Client: How does a nanobody grip a helical surface where tryptophan and isoleucine side chains lie among charged ones? My target is a HEAT repeat domain-containing protein from Euryarchaeota.

Target sequence: MNGMLEESTGGNEQERWKAVSEMRRLGPQAVDYLIINLWDHDKMVRMAAVDALGSIGDPRAYEHLVSLIEDPDHDIRFACVNALGNLGDERATGPLKKACRDKNGYVRTIAAEILEKMLSAKKDSS

Starting nanobody: QVQLQESGGGLVQAGGSLRLSCAASGRVDSIKVMGWYRQAPGKERELVATIIDDGRTVYADSVRGRFTIARDNAKNTVYLQMNSLNPEDTAVYYCNAKVRDRTTGRPEEYWGQGTQVTVSS

Co-folded model of the target and the binder:
Amino acid sequence: MNGMLEESTGGNEQERWKAVSEMRRLGPQAVDYLIINLWDHDKMVRMAAVDALGSIGDPRAYEHLVSLIEDPDHDIRFACVNALGNLGDERATGPLKKACRDKNGYVRTIAAEILEKMLSAKKDSS
Amino acid sequence: QVQLQESGGGLVQAGGSLRLSCAASGRVDSIKVMGWYRQAPGKERELVATIIDDGRTVYADSVRGRFTIARDNAKNTVYLQMNSLNPEDTAVYYCNAKVRDRTTGRPEEYWGQGTQVTVSS
């Protein structure tokens, strides 16, 4: 026994993924737990947390979601941009402009669409 | 790289208190979440308490109101104050850090060696 505890933290990644996916039903009560799961080593768990936070739409998630625009996985970056669009937080303008230069074409496309929607909404509200 | 060093475990009677410490060294500015997990014999490791880099805390239901996690930023150390201990709290307690590599953006996870907590009735 190496004495080392491995990355399985109270369950395998499938069990964690299911738990995270189901937490969206709890709404804002789940936000802090979901934020923890944004840093899971498993891509599927991170994806589920991003999607859940975007669906909940609580602004507490903004700072942590925006940091995932630099995730090495383009599927995570795409999900992050989409979740930021769902939040509608105007602070995302800069990060979304950066995502418009993403090396992945799907990330660029969704970032441009969301950025335009946000800028249009800002103009209407002034 | 982040290294985690735990201390403070031991034997305590039911109703007693212990304070665990976890000192972080290395690239501590990249840490996003720190916390404590525990594993009792024959059980899977479970979350006990975490503190997010923005100061928010999360507790397992089984320890809420009895355990308190806190961070000392000057020492890069997190503490777990464990009060009203009962035998079901007996486990090896592990410190955990979740980081984002500032160069690659890759999420990484680090564990301490574990410290035994034993609560006797």

Consultant: It has to cover the hydrophobic groups while accommodating their polar neighbors. The structures and outcomes here all come from computation, with no experimental test behind them. Numbering runs sequentially along each chain rather than by an antibody scheme.

Client: The first candidate is I52M, in CDR2. The isoleucine rests against target I35 and I36.

Consultant: It ranks worse than the start. The pose shifts, methionine touches target I35 and H64, and binder positions 50 and 52 both lose I36. A longer, flexible side chain may fit this patch less well.

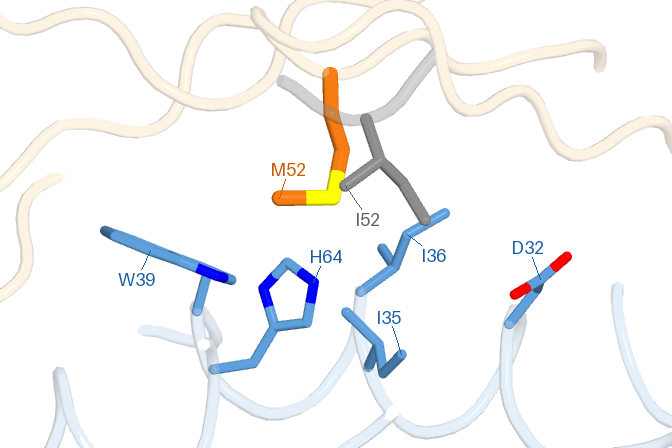
I52M near target I35, I36 and H64, with the old side chain gray, the new one orange and target residues blue. The close-ups each come from a single predicted structure, whose polar contacts are dashed; a bond that most other predictions lack is treated as absent in the text.

Client: What about P107L? This CDR3 proline lies against target R46.

Consultant: The predicted effect is strongly negative. No reliable pose emerges, so there are no contacts to explain it.

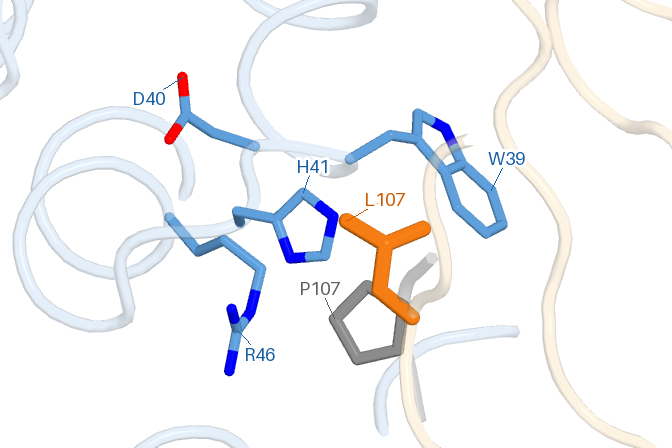
P107L with target W39, D40, H41 and R46.

Client: And K32R, in CDR1, where the lysine leans on target W39?

Consultant: That ranks far worse, again without a trustworthy pose. The charge is preserved, so arginine's bulkier tip may be the difficulty.

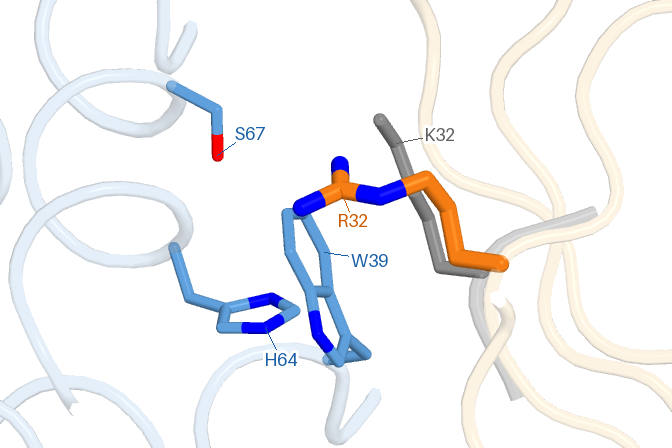
K32R laid onto the earlier pose, with target W39, H64 and S67.

Client: P107R also replaces the proline beside target R46.

Consultant: It is predicted to bind worse. Arginine reaches target W39 and L68 and hydrogen-bonds to S67, but binder I52 loses target I35, and binder D61 approaches the similarly charged target E6. Those costs may outweigh the gains.

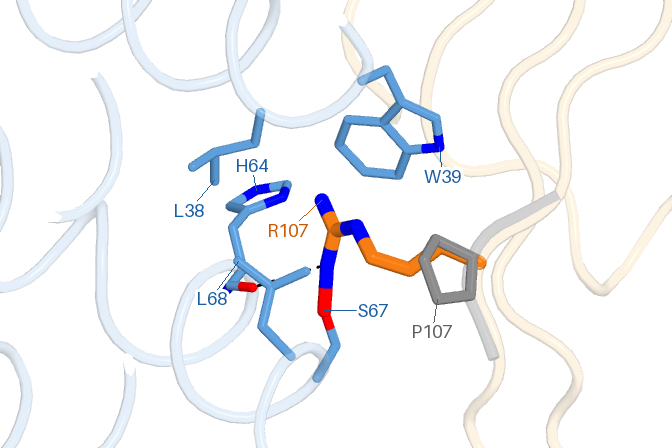
P107R with target W39, S67 and L68, the old binder laid onto the new pose.

Client: How does R100F fare? This CDR3 arginine contacts target W39 and forms a salt bridge with D71.

Consultant: It ranks worse. The pose moves and phenylalanine finds no stable contact. Having no polar group to offer target D71 probably matters.

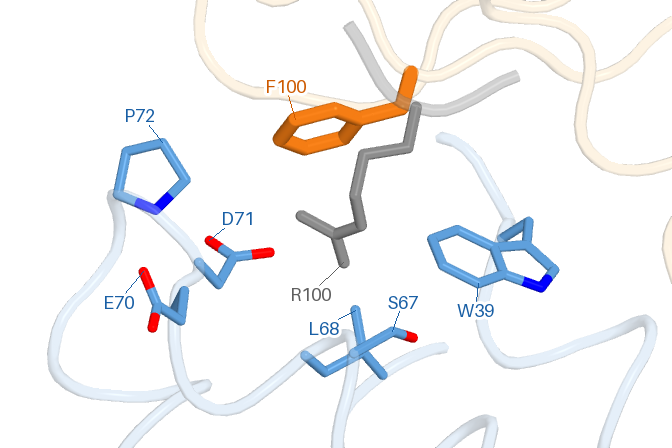
R100F with target W39, L68 and D71.

Client: K98H changes another CDR3 residue lying against target W39.

Consultant: The predicted effect is negative. The nanobody docks differently, with histidine against target D32, I35 and I36 and hydrogen-bonded to the D32 backbone. The ring may not suit the original arrangement.

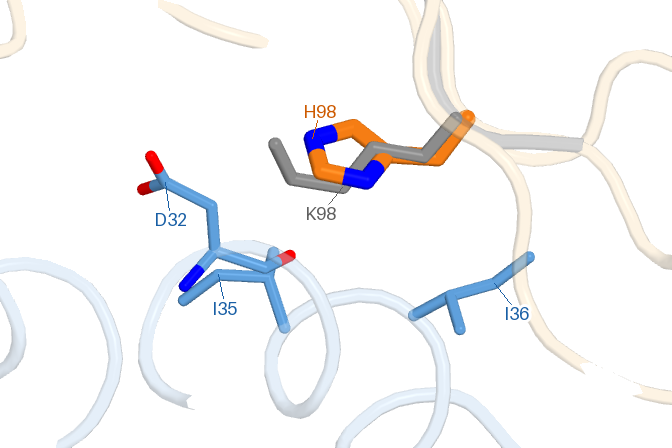
K98H with target D32, I35 and I36, the old binder laid onto the new pose.

Client: Take R56I/P107V. In CDR2, R56 touches target D32 and R60, with a salt bridge to the former and a hydrogen bond to the latter's backbone. Binder P107 meets target R46.

Consultant: This ranks better and becomes the running best. In a shifted pose, isoleucine contacts target D32, I35 and H64, valine contacts W39, D40 and H41, and binder T50 loses target I36. Compact hydrophobic side chains may fit closely enough to repay the lost salt bridge, but this candidate cannot separate the two edits.

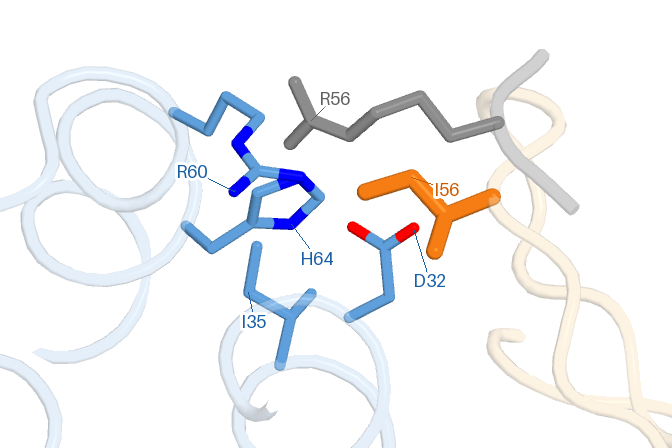
R56I with target D32, I35, R60 and H64.

Client: On that background, what does G105R do? The CDR3 glycine only grazes target P72.

Consultant: The ranking is essentially unchanged. Arginine settles against target P72, apparently to little benefit, so glycine stays.

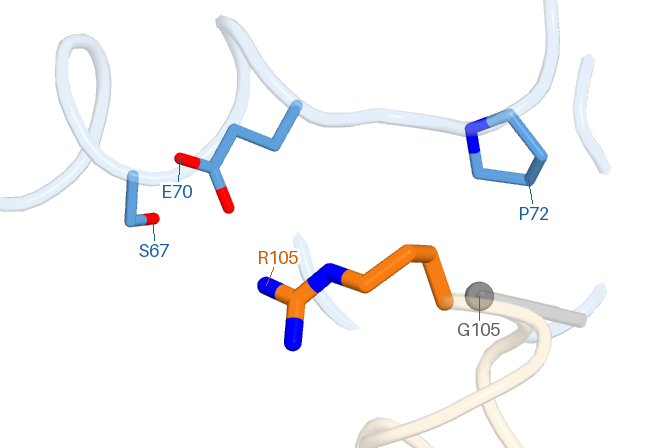
G105R with target S67, E70 and P72.

Client: V58A trims a CDR2 valine that touches target D32 and Y33.

Consultant: The predicted effect is neutral, and valine is retained. Alanine keeps only target Y33, while binder R100 gains a hydrogen bond to the target L38 backbone, which may offset the loss.

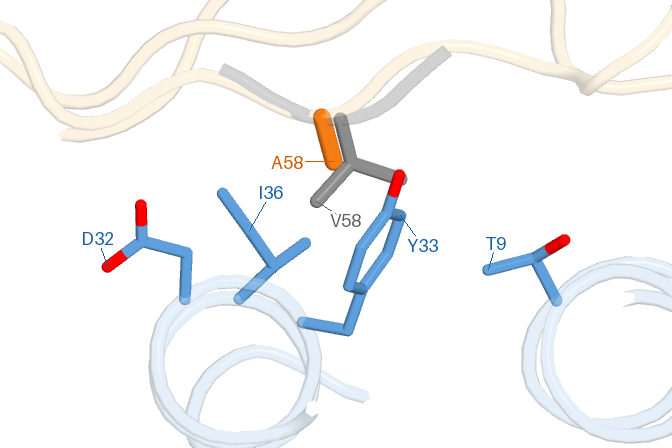
V58A with target D32, Y33 and I36.

Client: And G105L, at the glycine skimming target P72?

Consultant: It ranks about level and is not adopted. Leucine touches target E70 and P72, and binder R100 hydrogen-bonds to the target S67 backbone. Extra side-chain contact here seems to count for little.

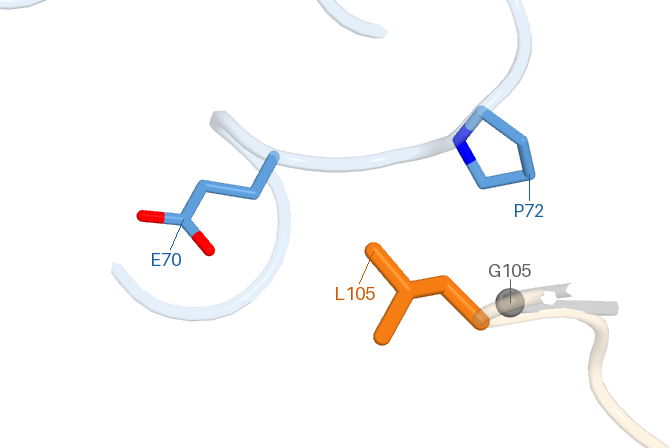
G105L with target E70 and P72.

Client: What of I52T? In the running best, that isoleucine sits against target W39.

Consultant: It is predicted to bind better and is carried forward. Threonine contacts target H64, and binder R100 gains a hydrogen bond to the target S67 backbone. A small polar residue may suit the histidine's surroundings better than isoleucine or methionine, though methionine was assessed in the starting background.

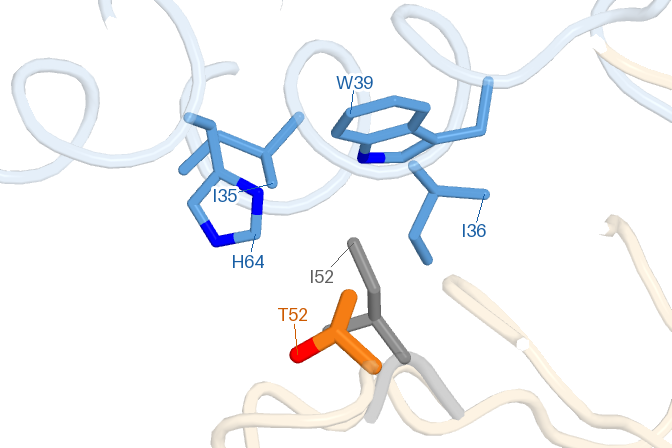
I52T with target I35, I36, W39 and H64.

Client: R100Y replaces the arginine now touching target W39 and hydrogen-bonded to the S67 backbone.

Consultant: The predicted effect is positive, giving a new running best. Tyrosine lies against target W39 and L68 and hydrogen-bonds to D71. Target R46 gains contact with binder V107 and a hydrogen bond from the binder G105 backbone. Binder Y37 and K98 lose target T9 and D40 respectively, while a like-charge pairing between binder E46 and target E6 disappears. Tyrosine plausibly supplies both a ring for packing and the polar tip phenylalanine lacks, although their backgrounds differ.

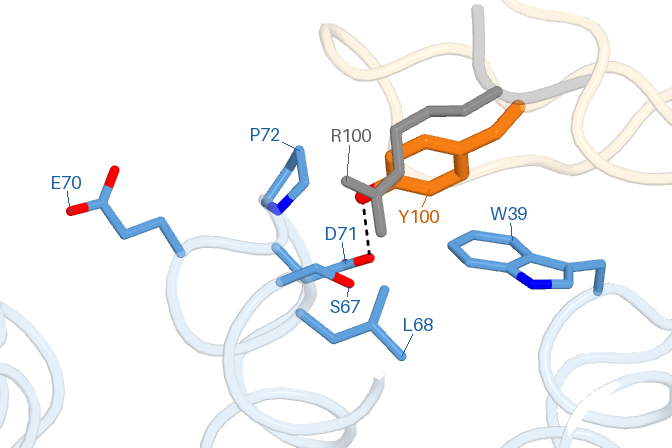
R100Y with target W39, L68 and D71.

Client: How about T103W, where the CDR3 threonine just brushes target P72?

Consultant: It makes no appreciable difference to the ranking, so threonine remains. Tryptophan also hardly reaches target P72, suggesting that this position lies at the fringe.

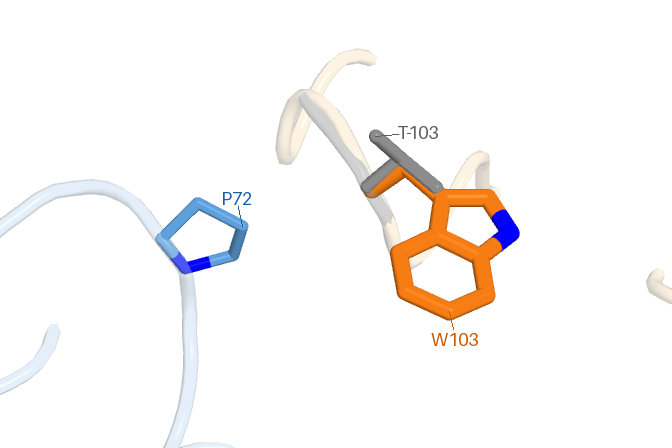
T103W with target P72.

Client: K98W changes a lysine that now makes only glancing contact with target W39.

Consultant: That is predicted to bind much worse. Tryptophan meets target W39 and D40, but the pose shifts. As with histidine, a rigid ring here may disturb the surrounding fit.

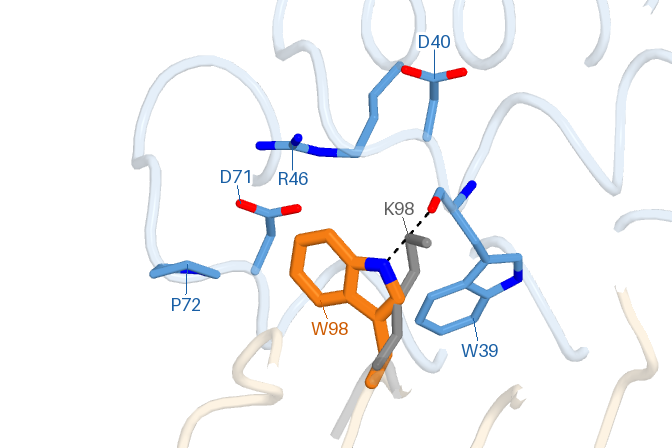
K98W with target W39, D40 and R46, the old binder laid onto the new pose.

Client: I56R restores the original arginine where isoleucine touches target D32 and I35.

Consultant: It ranks far worse, and no dependable pose is found. This isolates position 56: in the present background isoleucine matters, probably because it suits target I35 better than a long, charged chain does.

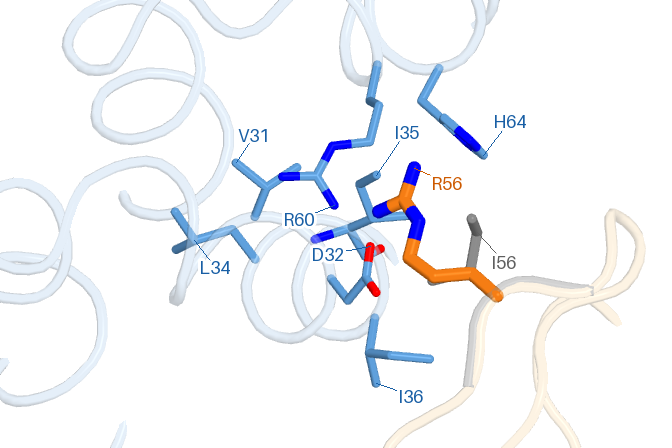
I56R laid onto the earlier pose, with target D32, I35 and R60.

Client: And E108D? This CDR3 glutamate scarcely reaches target H41.

Consultant: The predicted effect is negligible, and glutamate stays. The shorter aspartate holds no lasting contact, so that touch seems dispensable.

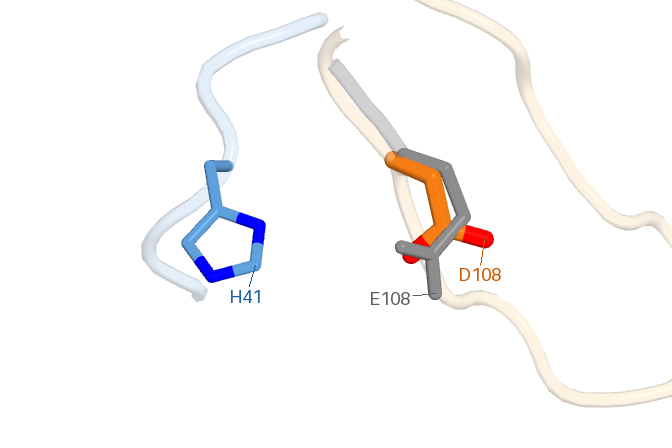
E108D with target H41.

Client: Which design comes out best overall?

Consultant: The one carrying I52T/R56I/R100Y/P107V. It ranks far better than the start, with a confidently predicted interface.

Final sequence: QVQLQESGGGLVQAGGSLRLSCAASGRVDSIKVMGWYRQAPGKERELVATITDDGITVYADSVRGRFTIARDNAKNTVYLQMNSLNPEDTAVYYCNAKVYDRTTGRVEEYWGQGTQVTVSS

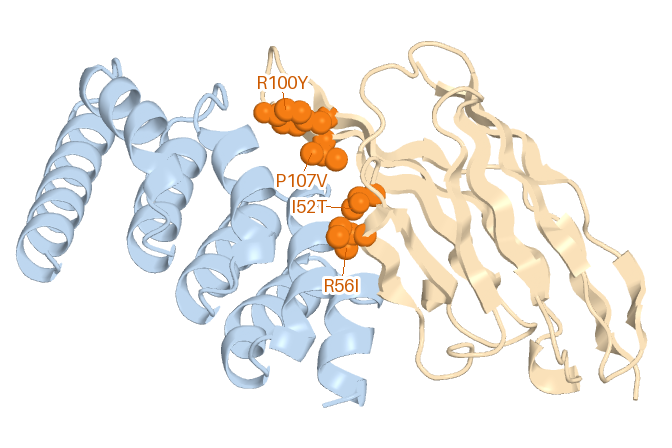
The final complex, with the target pale blue, the binder pale orange and side chains that differ from the start as orange spheres.

Client: So what does this target want from a binder?

Consultant: The predictions favor surrounding target W39, here with binder K32, V33, Y100 and V107. Position 100 does best with a polar-tipped ring that covers target L68 and bonds to D71. Valine at 107 fits against target W39, D40, H41 and R46, though its benefit is never isolated.

In CDR2, they favor isoleucine at 56 against target D32 and I35, and small, polar threonine at 52, even though it has no firm contact in the final model. Binder V58 covers target D32, Y33 and I36, with alanine tolerated earlier. Hydrogen bonds link binder D54 to target H64, the binder Y59 backbone to target Y33, and binder D61 to target N2, though no edit probes them.

They argue against rings at binder position 98, arginine at 32 or in place of I56, methionine at 52, phenylalanine at 100, and leucine or arginine at 107. Adding bulk at 103 or 105, near target P72, brings no predicted gain.